The target is a KTSC domain-containing protein from Microbacteriaceae.

Target sequence: MTRSDRRAHDGCVPWIDVLDSTTIDAVRYDAARGLLDIRFTSEQVYRYERVPEFVFRALLRADSKGRYFNDVIRDGYDYEEVG

Starting nanobody, numbered sequentially along the chain: QVQLVESGGGLVQPGGSLRLSCAASGFSISSSDFGWVGWFRQAPGQGLEAVAAIISASGSTYYADSVKGRFTISRDNSKNTLYLQMNSLRAEDTAVYYCAALRLDREGRGRAKYYWGQGTLVTVSS

Co-folded model of the target and the binder:
Amino acid sequence: MTRSDRRAHDGCVPWIDVLDSTTIDAVRYDAARGLLDIRFTSEQVYRYERVPEFVFRALLRADSKGRYFNDVIRDGYDYEEVG
Amino acid sequence: QVQLVESGGGLVQPGGSLRLSCAASGFSISSSDFGWVGWFRQAPGQGLEAVAAIISASGSTYYADSVKGRFTISRDNSKNTLYLQMNSLRAEDTAVYYCAALRLDREGRGRAKYYWGQGTLVTVSS
């Protein structure tokens, strides 16, 4: 009901289903804030911070999204669990 | 210590070309300790824009939509140097161009780090 949570206003960025990965279920990216959300097949959601848009685009194009995540994202960006 | 030094900027007319160089020291430009190496730019009064990058593990290249088809990123491992070939330049490409790299924290002993060069000015003007 209330719209007071301005700092968590990420309802404008839709999830993209990841159909070709055993570890990643969906991703979404907020280009304005540099935020990359990844929902894993474990149902956990992590938010990665200060992620350049090309890093997100490379994730979408990767042959193995799980390997790409381990190679570039996991060790390259701060994160928090958000869901 | 990781250093990145850009060169090759200057004044050029619209439609012209320039090649920027970024000499790296303290690491190999092809090292898997880095997630990516790339170019950013900042026009007067604007924020930073990622222009082009090479993803270290895959070798894949990525370009901003505004430069796709006109700019080419490459690297020469024997010279430890990253390049940006800029063709069909436009006034909108006027900016300070920065070489950058992301060092990964594979061991969990410190935080991942961005490394930046000093920047090189490209002016596209009649």

Every structure and outcome here is a computed view of the interface, not a laboratory measurement.

The first variant pairs G35W with R111K, and its predicted binding is far worse than that of the starting design, which remains the incumbent. In the binder, Gly35 of CDR1 only grazes target Val72, and Arg111 of CDR3 has no steady partner. The variant cannot be placed reliably on the target. A bulky indole may not fit where glycine sat, but the effects of the two changes cannot be separated.

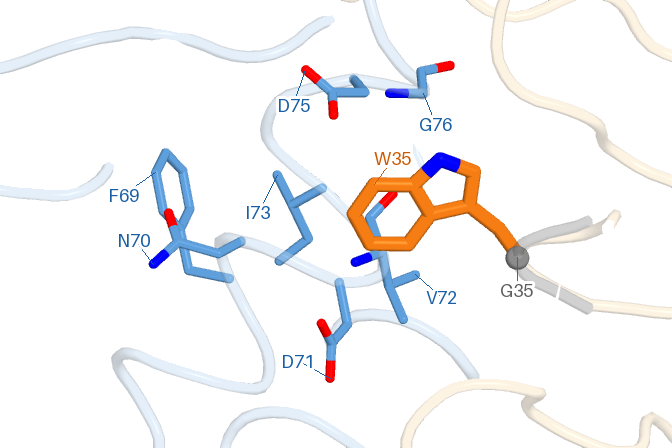
G35W is overlaid on the earlier pose near target Val72, with the old side chain in gray, the new one in orange and target residues in blue. Only one of the repeated predictions is pictured each time, with dashes for its possible hydrogen bonds; the text goes by what most predictions agree on, which may be fewer bonds.

For the Y62L variant, the result is a predicted loss of binding relative to the incumbent. Tyr62, in the binder's CDR2, rests against target Ala58 and Arg61, whereas the leucine variant has no dependable pose. Leucine is still hydrophobic, so the reach or flat face of the ring may be what counts.

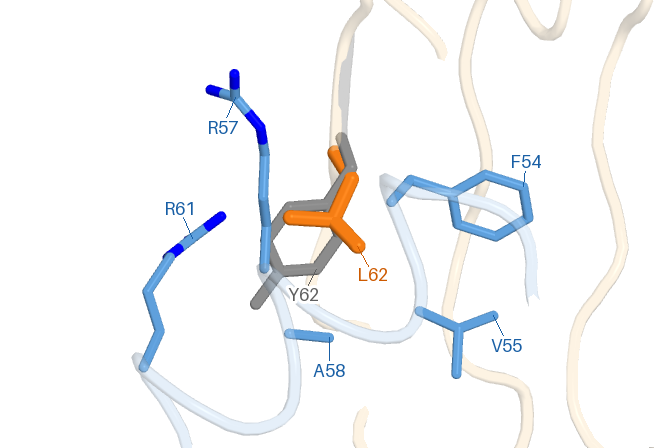
Y62L is shown with target Phe54, Ala58 and Arg61.

Next come L102K and R109Y, both in CDR3, which together hurt modelled binding. Binder Leu102 lies against target Gly76 and Tyr77, while Arg109 makes no lasting contact. The variant's placement is uncertain, so the contacts do not tell us which change is responsible.

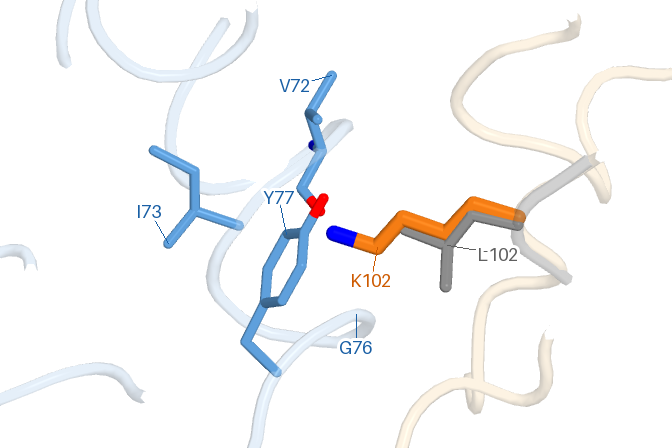
L102K is overlaid on the earlier pose beside target Gly76 and Tyr77.

Introduced into the binder, R106H gives a lower predicted affinity. Arg106 of CDR3 forms a salt bridge with target Asp75 and hydrogen bonds to the backbone of Asn70 and Asp71, although it also lies near the target's like-charged Arg74. No clear pose emerges with histidine, which is shorter and mostly neutral, and probably cannot serve all these partners at once.

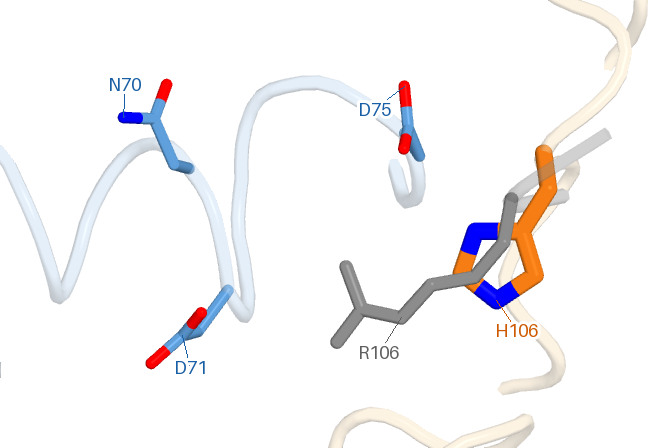
R106H is shown with target Asn70, Asp71 and Asp75.

R106N is predicted to disfavor complex formation strongly, and again the binder finds no settled position. Asparagine can donate hydrogen bonds, but it lacks the charge that pairs with target Asp75 and is much shorter than arginine. Polarity alone appears insufficient here.

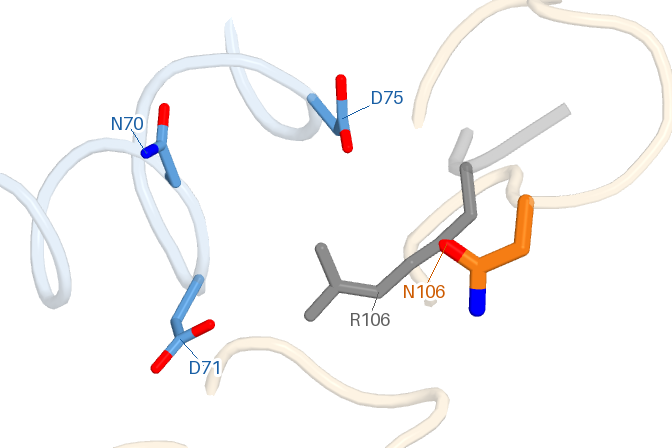
R106N is overlaid on the earlier pose near target Asn70, Asp71 and Asp75.

For the variant with S56I and L102K, predicted binding improves, and both changes pass into the new incumbent. Binder position 56, in CDR2, has no steady contact as serine or isoleucine. Lys102 keeps leucine's packing against target Gly76 and Tyr77 and adds a hydrogen bond to the Gly76 backbone.

Lysine suits such a site because its hydrocarbon stem can pack while its amine reaches a carbonyl. Still, L102K lost when paired with R109Y, so the accompanying change matters, and lysine cannot take sole credit.

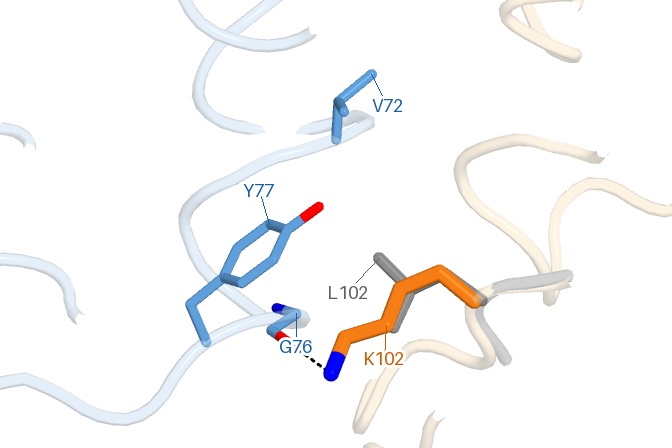
L102K is shown with target Val72, Gly76 and Tyr77.

Set against this incumbent, A53I is predicted to be far worse. Ala53 of the binder's CDR2 touches target Phe54, as do binder Trp36, Ala50 and Ile55. The isoleucine variant has no reliable pose. A likely reading is that alanine leaves room for the phenyl ring, and a larger, branched side chain takes that room away.

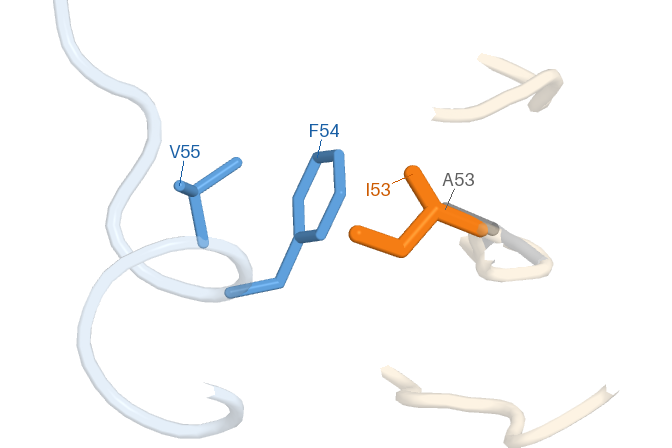
A53I is overlaid on the earlier pose beside target Phe54 and Val55.

With I55P, the computed result is a large loss of binding. Binder Ile55, in CDR2, lies against target Phe54 and Ala58, and the proline variant cannot be positioned with confidence. Proline offers less hydrophobic reach, removes a backbone NH and restricts the chain, so both packing and CDR2 shape may suffer.

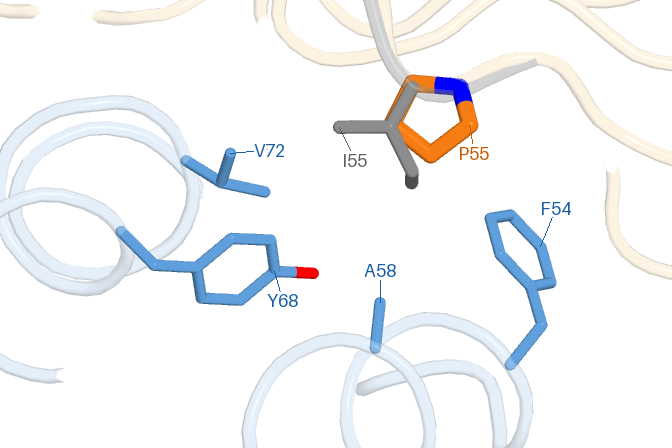
I55P is overlaid on the earlier pose with target Phe54, Ala58, Tyr68 and Val72.

The next variant carries I55V and K102Y, which together hurt predicted binding severely and leave the pose unresolved. Valine trims a carbon from the side chain facing target Phe54 and Ala58. Tyrosine puts a rigid ring in place of the flexible lysine that bonds to target Gly76. Either change, or both, could explain the loss.

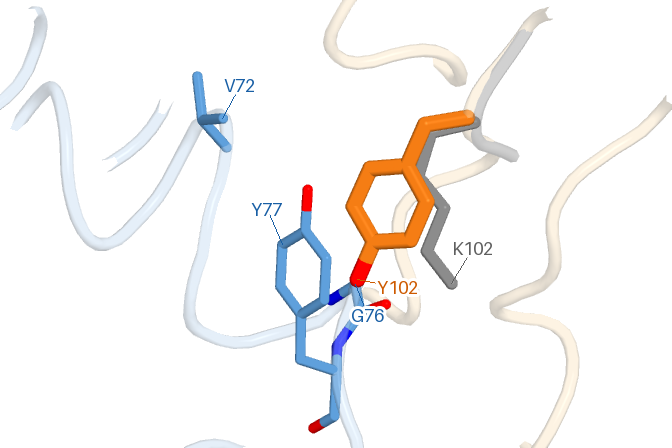
K102Y is overlaid on the earlier pose near target Val72, Gly76 and Tyr77.

Introduced together, S58D and A112T give a reduced predicted affinity. Binder position 58, in CDR2, has no steady partner before or after. In CDR3, Thr112 retains alanine's contact with target Gly76 and adds a hydrogen bond to its backbone. Elsewhere, binder Trp36 gains contact with target Pro52, while binder Ala57 loses target Asp71.

An added hydrogen bond thus does not guarantee a better design. The new negative charge or threonine's bulk may carry a cost, but the contacts do not settle this.

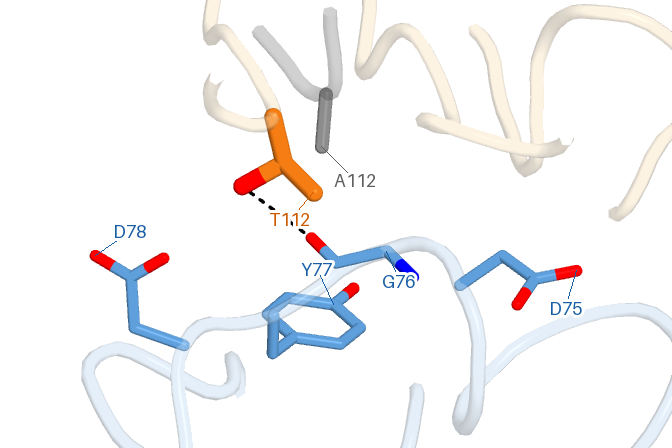
A112T is shown with target Asp75, Gly76 and Tyr77.

S58V is expected to favor complex formation, and it joins the incumbent. Where serine made no lasting contact, binder Val58 meets target Tyr68. Binder Ile55 also exchanges target Ala58 for Val72, and binder Trp36 picks up target Pro52. A nonpolar side chain against the tyrosine ring plausibly extends the hydrophobic interface, with help from these small rearrangements.

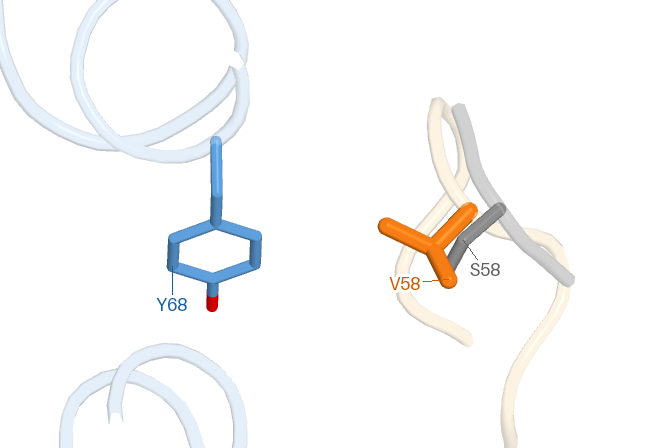
S58V is shown with target Tyr68.

When R106H is made in this incumbent, predicted binding deteriorates sharply. Binder His106 manages a hydrogen bond to target Asp75. Gone are arginine's salt bridge to that residue, its bonds to the backbone of target Asn70 and Asp71, and its packing against Asp71. This supports the inference that the site needs length and charge together.

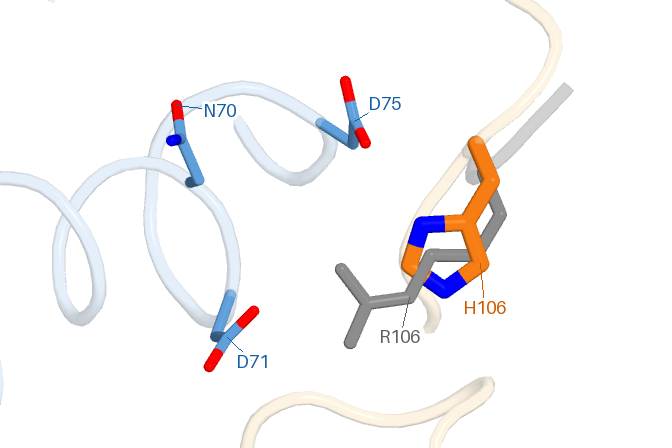
R106H is shown beside target Asn70, Asp71 and Asp75.

Compared with the incumbent, D105N is predicted to bind worse. Binder Asp105, in CDR3, makes a main-chain hydrogen bond with the backbone of target Asp75, and asparagine keeps it. The change removes a negative charge, but the contacts do not explain the loss.

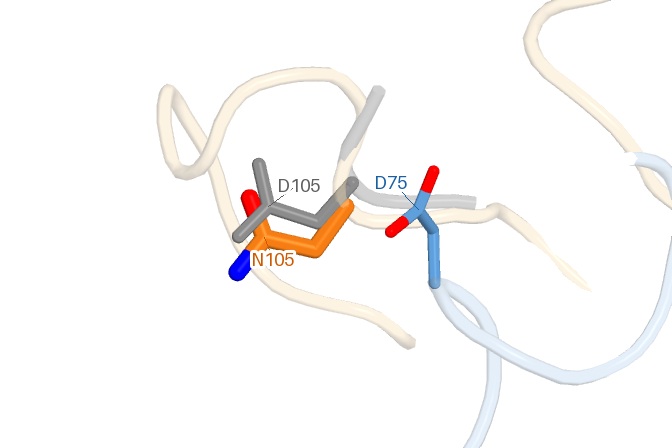
D105N is shown with target Asp75.

For V58F, the result is predicted parity with the incumbent, so valine stays. Binder Val58 touches target Tyr68, while phenylalanine reaches target Arg67 and Val72 as well. The wider contact brings no evident gain, which suggests that a modest hydrophobic group already captures most of what this position offers.

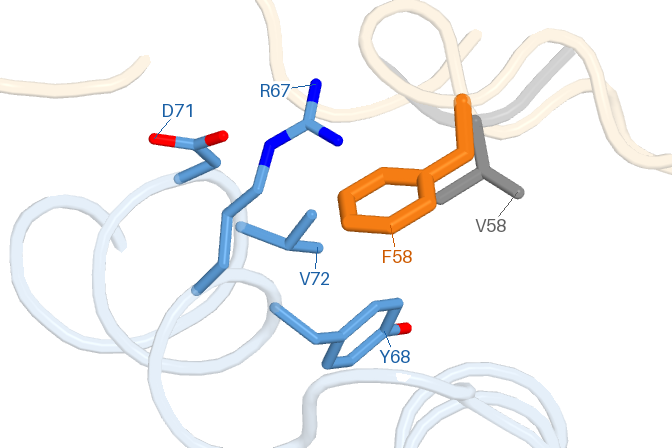
V58F is shown with target Arg67, Tyr68 and Val72.

Now consider Y62R, which greatly hurts modelled binding. In the incumbent, binder Tyr62 leans on target Phe54, and with arginine no trustworthy pose is found. A charged group is probably a poor neighbor for this hydrophobic patch. Taken with Y62L, the result points to a preference for an aromatic ring.

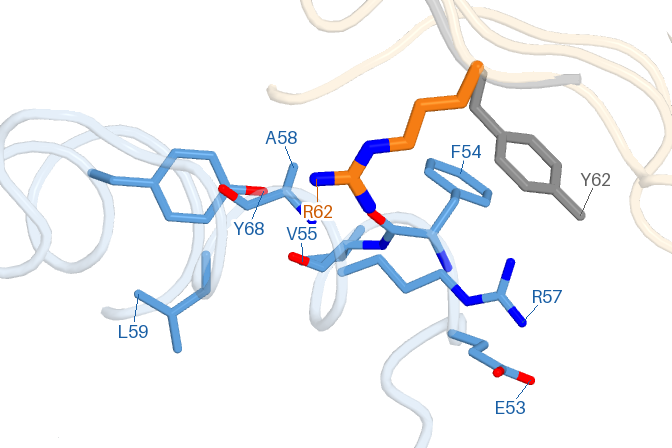
Y62R is overlaid on the earlier pose near target Phe54, Arg57 and Ala58.

Introduced into CDR3, Y114E gives an improved predicted affinity and is carried forward. Binder Tyr114 packed against target Arg50 and hydrogen bonded to its backbone, yet Glu114 has no steady target contact. Meanwhile, Phe40 in the binder's framework comes to touch target Phe54. Removing the tyrosine may let the binder settle better around that ring. Attraction to target Arg50 is also conceivable, but no salt bridge appears.

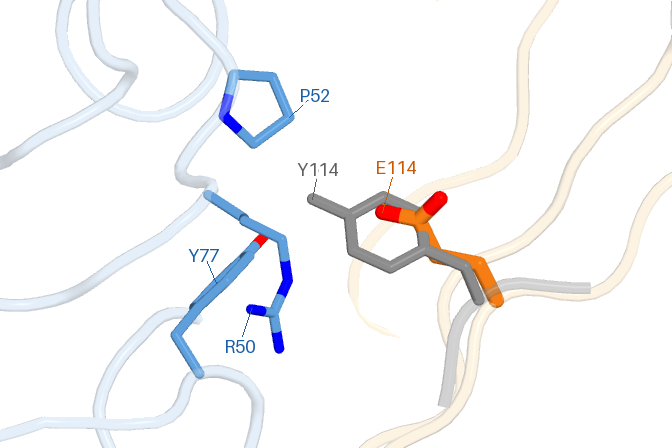
Y114E is shown with target Arg50, Pro52 and Tyr77.

For D105N on the Glu114 background, predicted binding is essentially unchanged, and the incumbent keeps aspartate. Both residues make the same backbone hydrogen bond with target Asp75. Since this change was unfavorable earlier, its cost may depend on the surrounding sequence, in a way the contacts do not reveal.

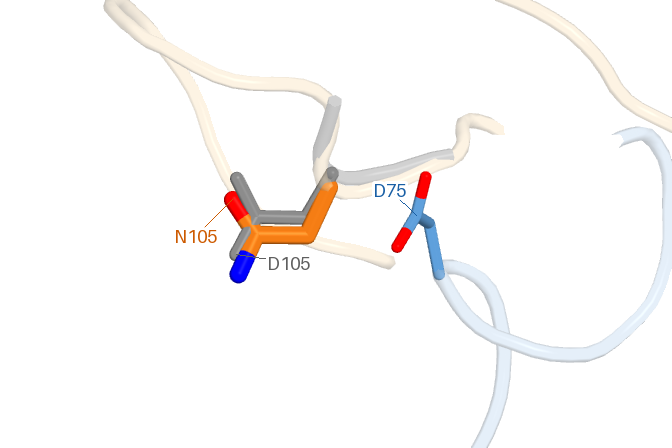
D105N is shown beside target Asp75.

The best design of the series carries S56I, S58V, L102K and Y114E. It has a confidently modelled interface and is predicted to bind far better than the start.

Its sequence: QVQLVESGGGLVQPGGSLRLSCAASGFSISSSDFGWVGWFRQAPGQGLEAVAAIIIAVGSTYYADSVKGRFTISRDNSKNTLYLQMNSLRAEDTAVYYCAAKRLDREGRGRAKEYWGQGTLVTVSS

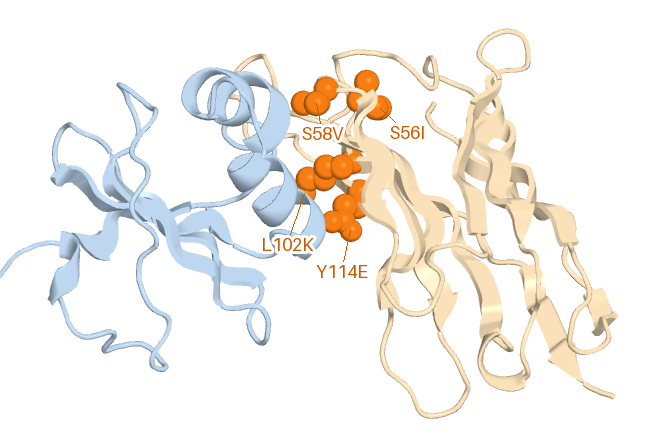
The whole final complex is shown with the target in pale blue, the binder in pale orange and the side chains that differ from the start as orange spheres.

For this target, the predictions favor a binder that engages two neighboring surfaces. The first is a hydrophobic, helical patch centered on target Phe54, which is surrounded by binder Trp36, Phe40, Ala50, Ala53, Ile55 and Tyr62. Trp36 also hydrogen bonds to target Tyr77. The preferred binder side chains are small at 53, isoleucine at 55 and aromatic at 62, with a hydrophobic residue at 58, either valine or phenylalanine, to meet target Tyr68.

The second surface runs from target Asn70 into the loop of Asp75, Gly76 and Tyr77, and CDR3 covers it. Here the predictions favor binder Arg106 for its reach and charge, with Leu104 and the backbone of residue 105 against target Asp75, and Ala112 against target Gly76. Binder Lys102 supplies both packing and a hydrogen bond, although its gain is seen only alongside S56I. At binder position 114, glutamate is preferred to tyrosine despite having no steady contact.

In the binder, the predictions argue against bulk at 53, proline at 55, leucine or arginine at 62, and shorter, neutral residues at 106, while asparagine at 105 offers no benefit. Tryptophan at 35, valine at 55, aspartate at 58, tyrosine at 102 or 109, lysine at 111 and threonine at 112 call for milder caution, since each appears only as half of an unfavorable pair.